# Side-chain edits in a minibinder against a bacterial ParA family protein

A tyrosine on a β-strand marks the site examined here on a bacterial ParA family protein, where a run of hydrophobic strand residues lies between helices. All structures and effects on binding were computed, and none has been tested experimentally.

Target sequence: MARIISVFNNKGGVGKSTICWNLGHALGAQDKKVLLVDFDPQCNLSIAVLGEEGFVKNLPQANQPYGTTIRSFLQRFLQNTGGEEVFLHKGRHTSTNVDLVAGDFWLNVYADSLNVGNDLLAGTGLSRYVALRRLVAKAEERAGYKYDFVLVDLPPSFGALVRASFYSSDYYIVPCTSDNFSVYCVGLIGQMVPAFVNDWRLQLWIATPTVVK

Starting binder sequence: MRSPIRAARIRVSPVKEIDDRFKTVEGTLRMFDVDGKVEELSFLLIFPADDPPPDRFLALLSS

That tyrosine is the target's Y171. In the starting model, the binder's fourth strand paired with the target's strand through backbone hydrogen bonds from binder S42, L44 and I46 to target C176, V174 and Y172, respectively. The binder's helix lay against target Y171 and F149. Each step edited the reference, the best design up to that point, which was initially the 63-residue starting binder.

## 1. P4A

With P4A, the binder was predicted to bind about as avidly as before. The loop proline had rested against target H93, whereas alanine found no lasting partner. Binder R21 also lost its hydrogen bond to the backbone of target G190, while binder L60 gained contact with target L27. The proline appeared dispensable, but the edit was not kept.

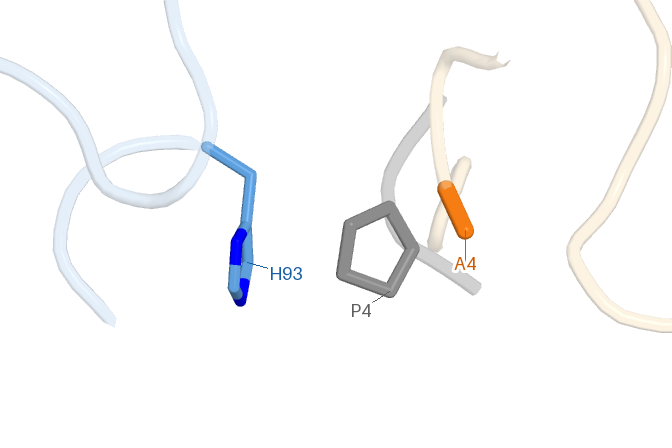
P4A near target H93, with the old side chain in gray, the new one in orange and target residues in blue. Each close-up shows one of several predicted models, with close polar atoms joined by dashes; a bond that most other predictions lack is treated as absent in the text.

## 2. R21E + L44K + S63G

The modelled interaction between the target and the R21E + L44K + S63G variant suffered. No reliable complex emerged. In the reference, binder R21 and S63 hydrogen-bonded to target G190 and Q30, and L44 lay against target C176 and S182. Burying lysine in the paired strand may have been costly, but the edits were not separated.

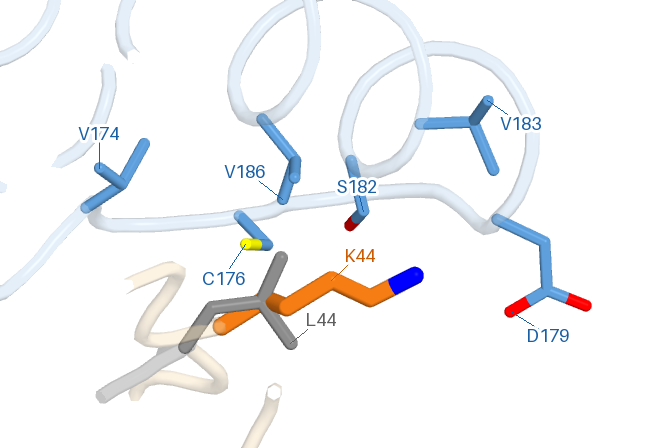
L44K laid onto the earlier design's pose, near target V174, C176 and S182.

## 3. L44V + F47P + P54F

Predicted binding with L44V + F47P + P54F worsened, and the binder could not be placed with confidence. Binder F47 and P54 had both leaned on target Y171. Proline lacks an amide hydrogen and may have distorted the fourth strand, while valine shortened the side chain facing target C176 and S182.

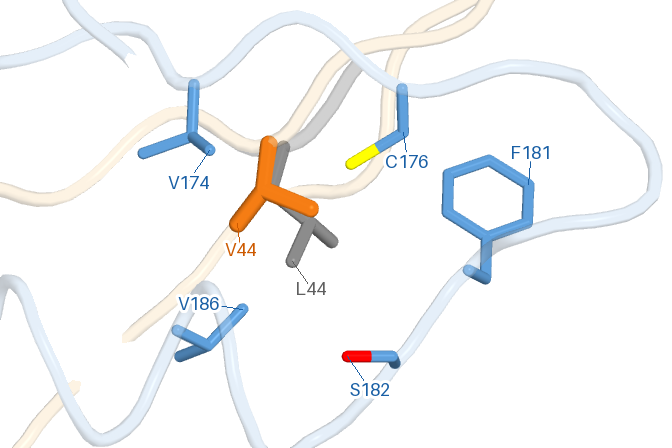
L44V near target V174, C176 and S182.

## 4. L61H

Given L61H, the binder was expected to bind the target worse. Its placement became uncertain, although the helical leucine had only grazed target L23, L27 and Q30. Such light contact did not explain the loss. A polar imidazole may have suited this largely nonpolar surface poorly, or disturbed the binder's own packing.

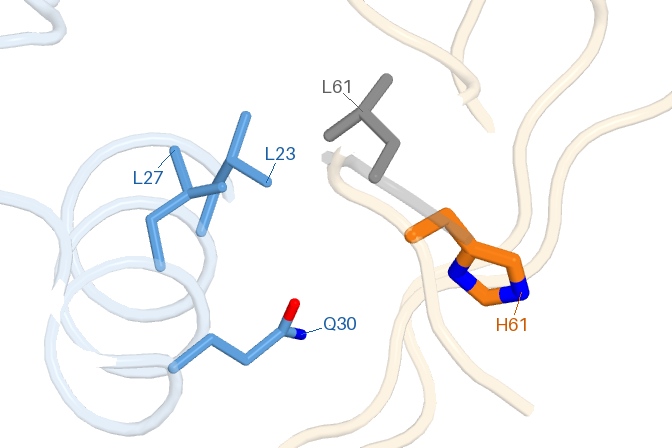
L61H near target L23, L27 and Q30.

## 5. L44F + F47Y + F57S

When L44F + F47Y + F57S was applied, computed binding persisted about unchanged, in a shifted pose. Binder F44 kept the backbone bond to target V174 and extended its side-chain contacts to target V183 and V186. Binder Y47 still lay against target Y171, but S57 gave up the phenylalanine's close fit with target I5, F149 and Y171. Gains and losses may have cancelled, and the reference was retained.

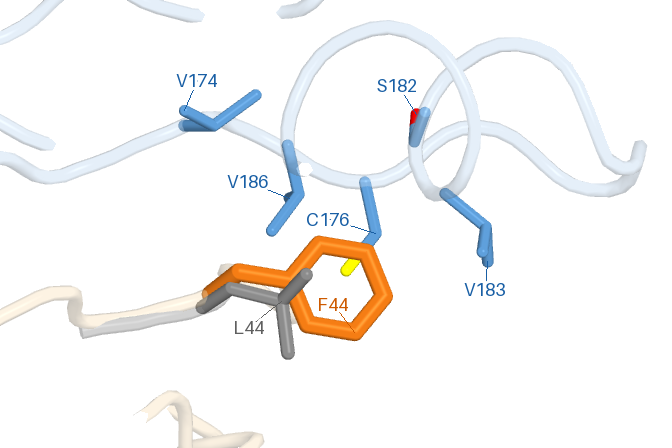
L44F among target V174, C176, S182, V183 and V186.

## 6. R21T + F43V + I46Y

The predictions suggested that R21T + F43V + I46Y left affinity lower, with no dependable binding mode. In the fourth strand, binder F43 had covered target I19 and I173, and I46 had nestled against target Y172, V186 and I189. Valine may have underfilled one space and tyrosine crowded the other. Removing the arginine that bonded to target G190 could also have contributed.

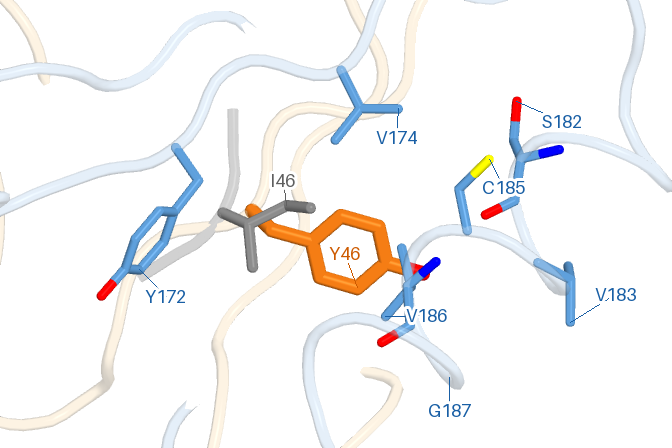
I46Y laid onto the earlier design's pose, near target Y172, V174 and V186.

## 7. R21H + F22T + L60V

With R21H + F22T + L60V, the binder was predicted to bind less avidly. The model did not settle on a position. Binder F22, in the third strand, had covered target G190, V193 and P194, next to R21, and helical L60 had met target K32 and F149. Smaller side chains plausibly weakened both patches.

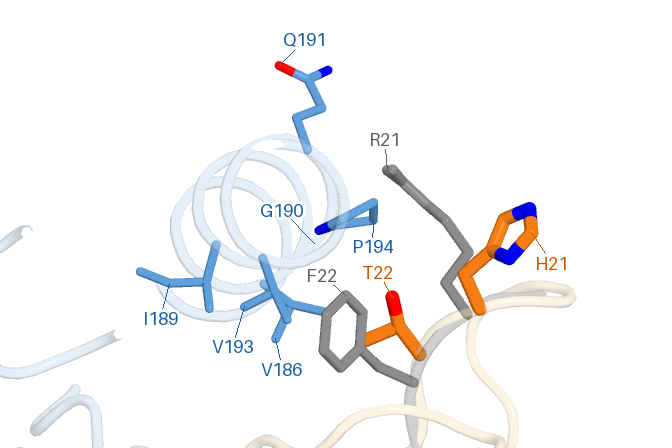
F22T and R21H near target G190, V193 and P194.

## 8. I18L

The computed interaction between the target and the I18L variant was essentially unaffected. In the binder's second strand, isoleucine had brushed target V186, and leucine instead met target G190. The pose shifted, giving binder D51 a salt bridge to target R3 but drawing binder I10 away from target L23 and A26. Either hydrophobic isomer seemed acceptable, and I18 stayed.

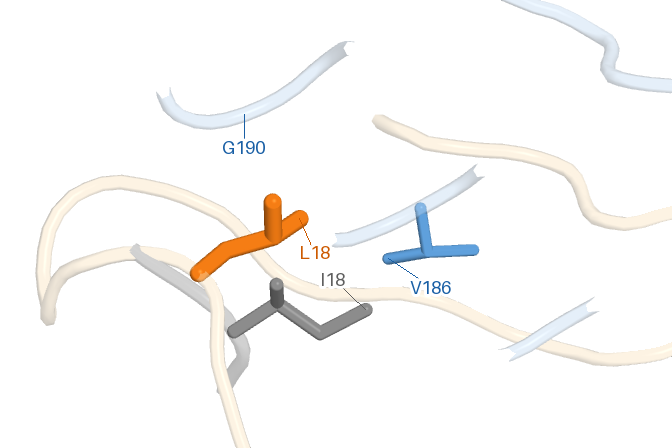
I18L near target V186 and G190, with the old binder laid onto the new pose.

## 9. F22R + L29H + L41A

Modelled binding with F22R + L29H + L41A worsened, leaving no credible arrangement of the chains. Binder L29 and L41 had together covered target T18, I19 and N22 along one helix, while F22 met another at target P194. Replacing all these with charged, polar or small residues probably removed too much hydrophobic surface.

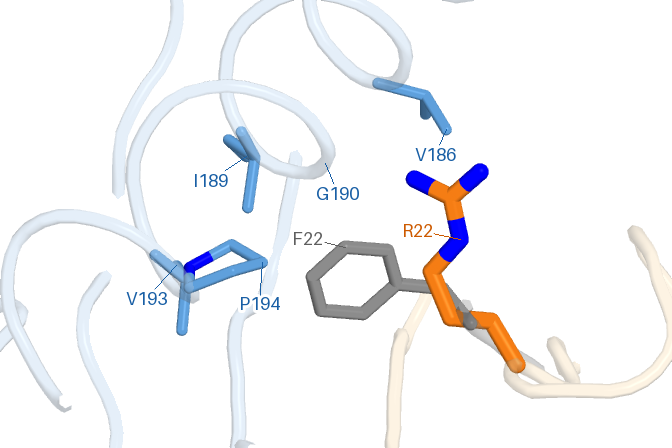
F22R near target G190, V193 and P194.

## 10. L45G

Given L45G, the binder was predicted to bind worse. It no longer docked convincingly. The leucine had touched target Y171 from between binder L44 and I46, whose backbones paired with the target. Glycine removed the side chain and favors β-structure poorly, so it may have loosened the pairing as well as leaving a cavity.

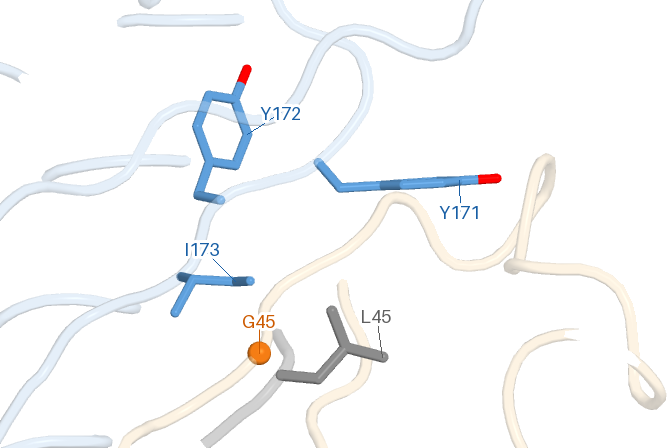
L45G beside target Y171, Y172 and I173.

## 11. L29T

When L29T was applied, predicted binding stayed about the same. Threonine, which suits β-strands, kept the contact with target N22 but lost that with target I19. The pose moved, and the backbone of binder P52 gained a hydrogen bond to target Y171. Position 29 apparently tolerated a smaller, more polar residue, though the edit was not adopted.

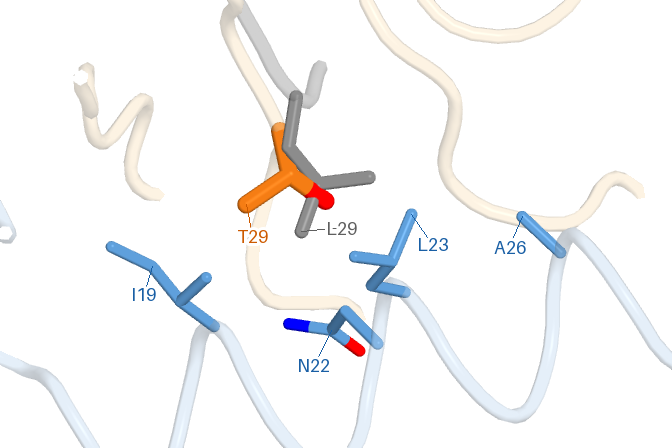
L29T near target I19 and N22.

## 12. R56E

The predictions indicated that R56E left affinity higher. Neither side chain at this helical position held a persistent target contact. Nearby, binder P53 gained contact with target Y171 as P54 and F57 lost it, and binder L60 reached target Q30. These exchanges did not clearly explain the gain, although a negative charge may have better suited the target's basic R3 and K32. This variant became the reference.

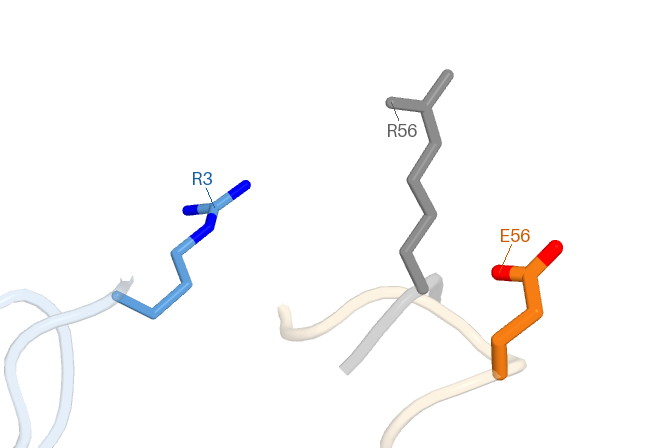
R56E with target R3.

## 13. S3H + L44D + L45I

With S3H + L44D + L45I, the binder was expected to bind less avidly. Binder D44 kept the backbone bond to target V174 and hydrogen-bonded to target S182, but lost the leucine's contact with target C176. Binder I45 met target I173, as L45 did in the new reference, and H3 lost serine's faint contact with target H93. Desolvating the aspartate was a plausible cost, though not isolated here.

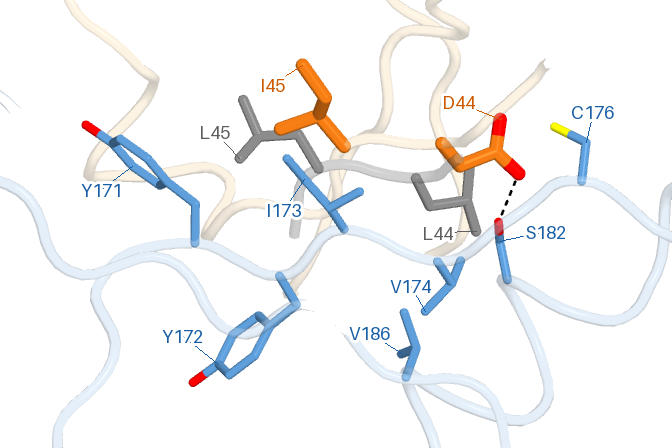
L44D and L45I near target I173, V174, C176 and S182.

## 14. L29V + L45W + D51W

The predicted interaction between the target and the L29V + L45W + D51W variant suffered severely. No trustworthy complex was obtained. Replacing binder loop residue D51 removed its salt bridge to target R3, along with its proximity to the like-charged target D170. Tryptophan may also have been too bulky where binder L45 had met target I173. The part played by valine, at the position facing target N22, was unresolved.

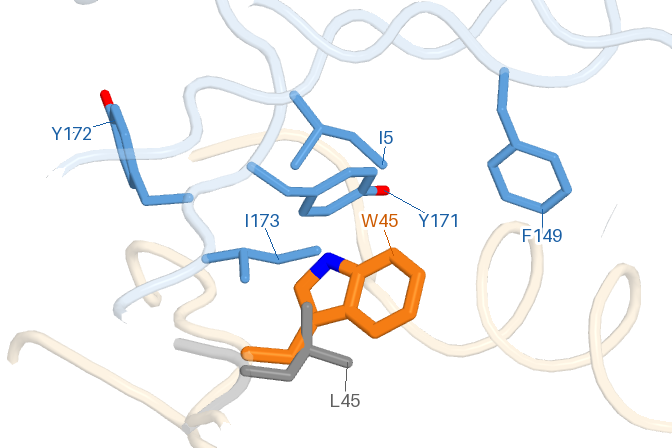
L45W near target I5, F149, Y171 and I173.

## 15. S3H + V15P + P54I

Computed binding with S3H + V15P + P54I improved greatly. Binder P54 had only skimmed target Y171, whereas I54 lay against it and formed a backbone hydrogen bond to it. Binder P48 and D51 also closed around the tyrosine, D51 with a hydrogen bond, while some contact with target S182 and V186 was lost.

Isoleucine offers a branched hydrophobic side chain and an amide hydrogen that proline lacks, making it the likeliest contributor. The loop residues H3 and P15 had no stable target partners, but indirect effects could not be excluded. All three edits entered the reference.

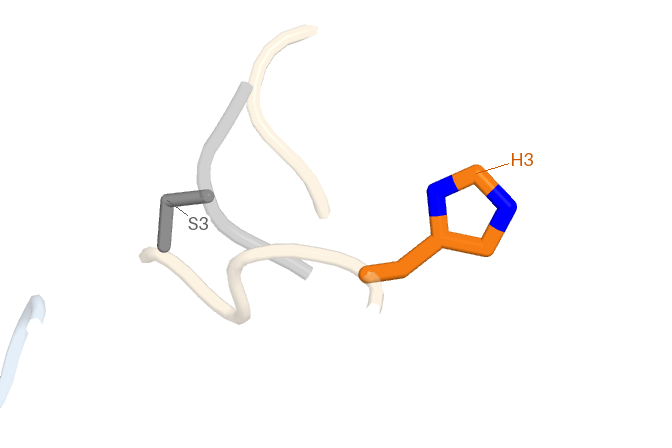
S3H with the old binder laid onto the new pose and no target residue close enough to be drawn.

## 16. L44D

Given L44D alone, the binder was predicted to bind worse. The backbone bond to target V174 survived, but the leucine's contact with target I189 disappeared. New contacts from binder I18 and I46 to target V186 did not compensate. Consistent with step 13, this position seemed to need a hydrophobic side chain in addition to strand pairing.

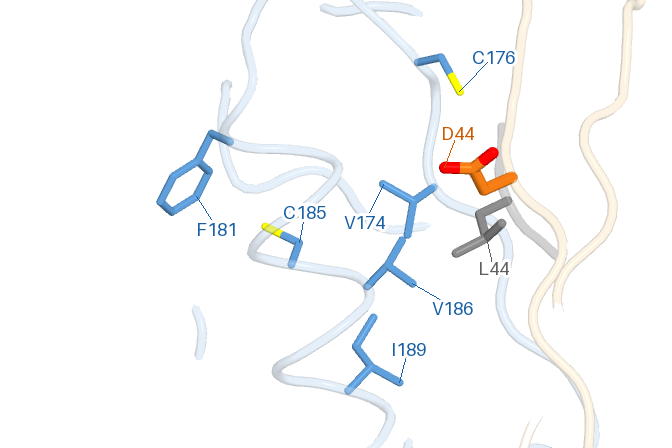
L44D near target V174, V186 and I189.

## 17. P48R

When P48R was applied, modelled binding remained roughly unchanged. At the end of the fourth strand, proline had rested on target Y171, whereas arginine only brushed target S169, D170, Y172 and V197. A salt bridge that the reference had formed between binder E56 and target K32 was also lost. The contacts did not explain why these losses mattered so little, and P48 was retained.

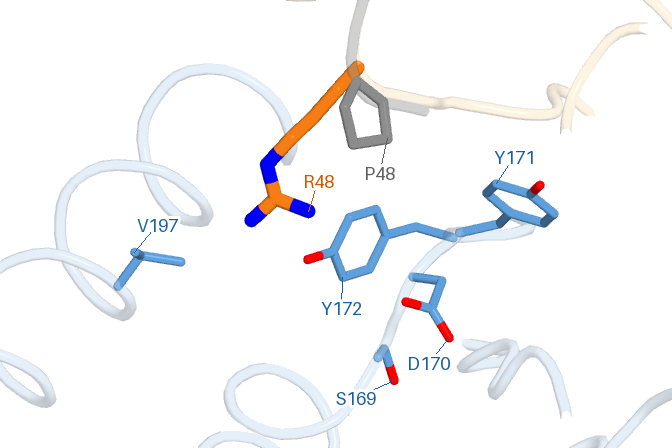
P48R near target D170, Y171 and Y172.

## 18. E26R

It appeared that E26R left predicted affinity where it was. In the binder's third strand, glutamate had no regular partner, while arginine formed a salt bridge with target D179. Binder I18 and R21 also gained contact with target V186 and P194. Competition from water may have limited the value of the new charge pair, and the edit was not kept.

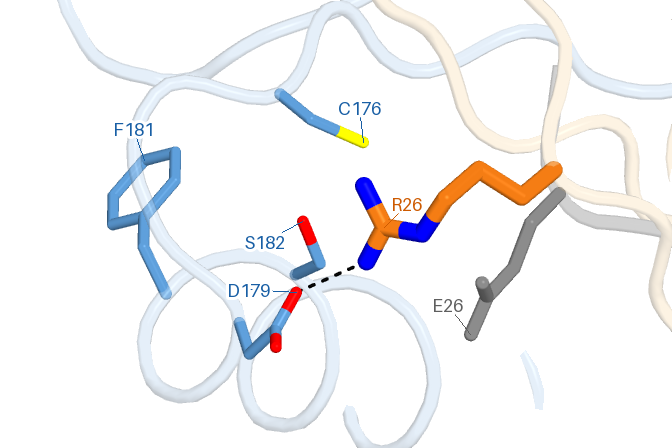
E26R near target C176, D179 and S182.

## What the predictions favor

The best design came from step 15 and carried S3H + V15P + P54I + R56E. Its interface was modelled with confidence, and it was predicted to bind far better than the starting binder.

Final binder sequence: MRHPIRAARIRVSPPKEIDDRFKTVEGTLRMFDVDGKVEELSFLLIFPADDPPIDEFLALLSS

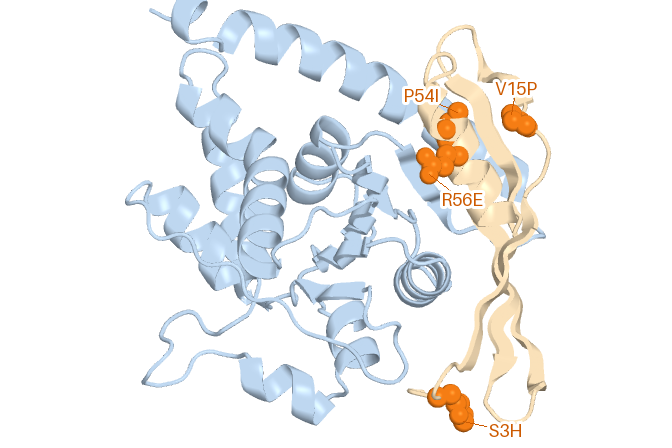
The final complex, with the target in pale blue, the binder in pale orange and side chains that differ from the start as orange spheres.

The predictions favored a binder strand paired through positions 42, 44 and 46 with target C176, V174 and Y172, and lined with hydrophobic side chains. Binder L41, F43 and L45 covered the target's T18, I19 and I173 patch, while L44 and I46 met target I189 and F22 met target P194. Position 44 took leucine or, alongside other edits, phenylalanine.

The largest predicted gain accompanied enclosure of target Y171 by binder F47, P48, D51, I54 and F57, combining nonpolar contact with hydrogen bonds. Binder F57 and L60 also covered target L27 and F149, and acidic residues at binder positions 51 and 56 complemented target R3 and K32.

Aspartate at binder position 44, glycine at 45 and histidine at 61 were each disfavored. So were combinations that put proline at 47 or tryptophan at 45 and 51, or that stripped several hydrophobic contacts at once. An added salt bridge to target D179 brought no predicted benefit.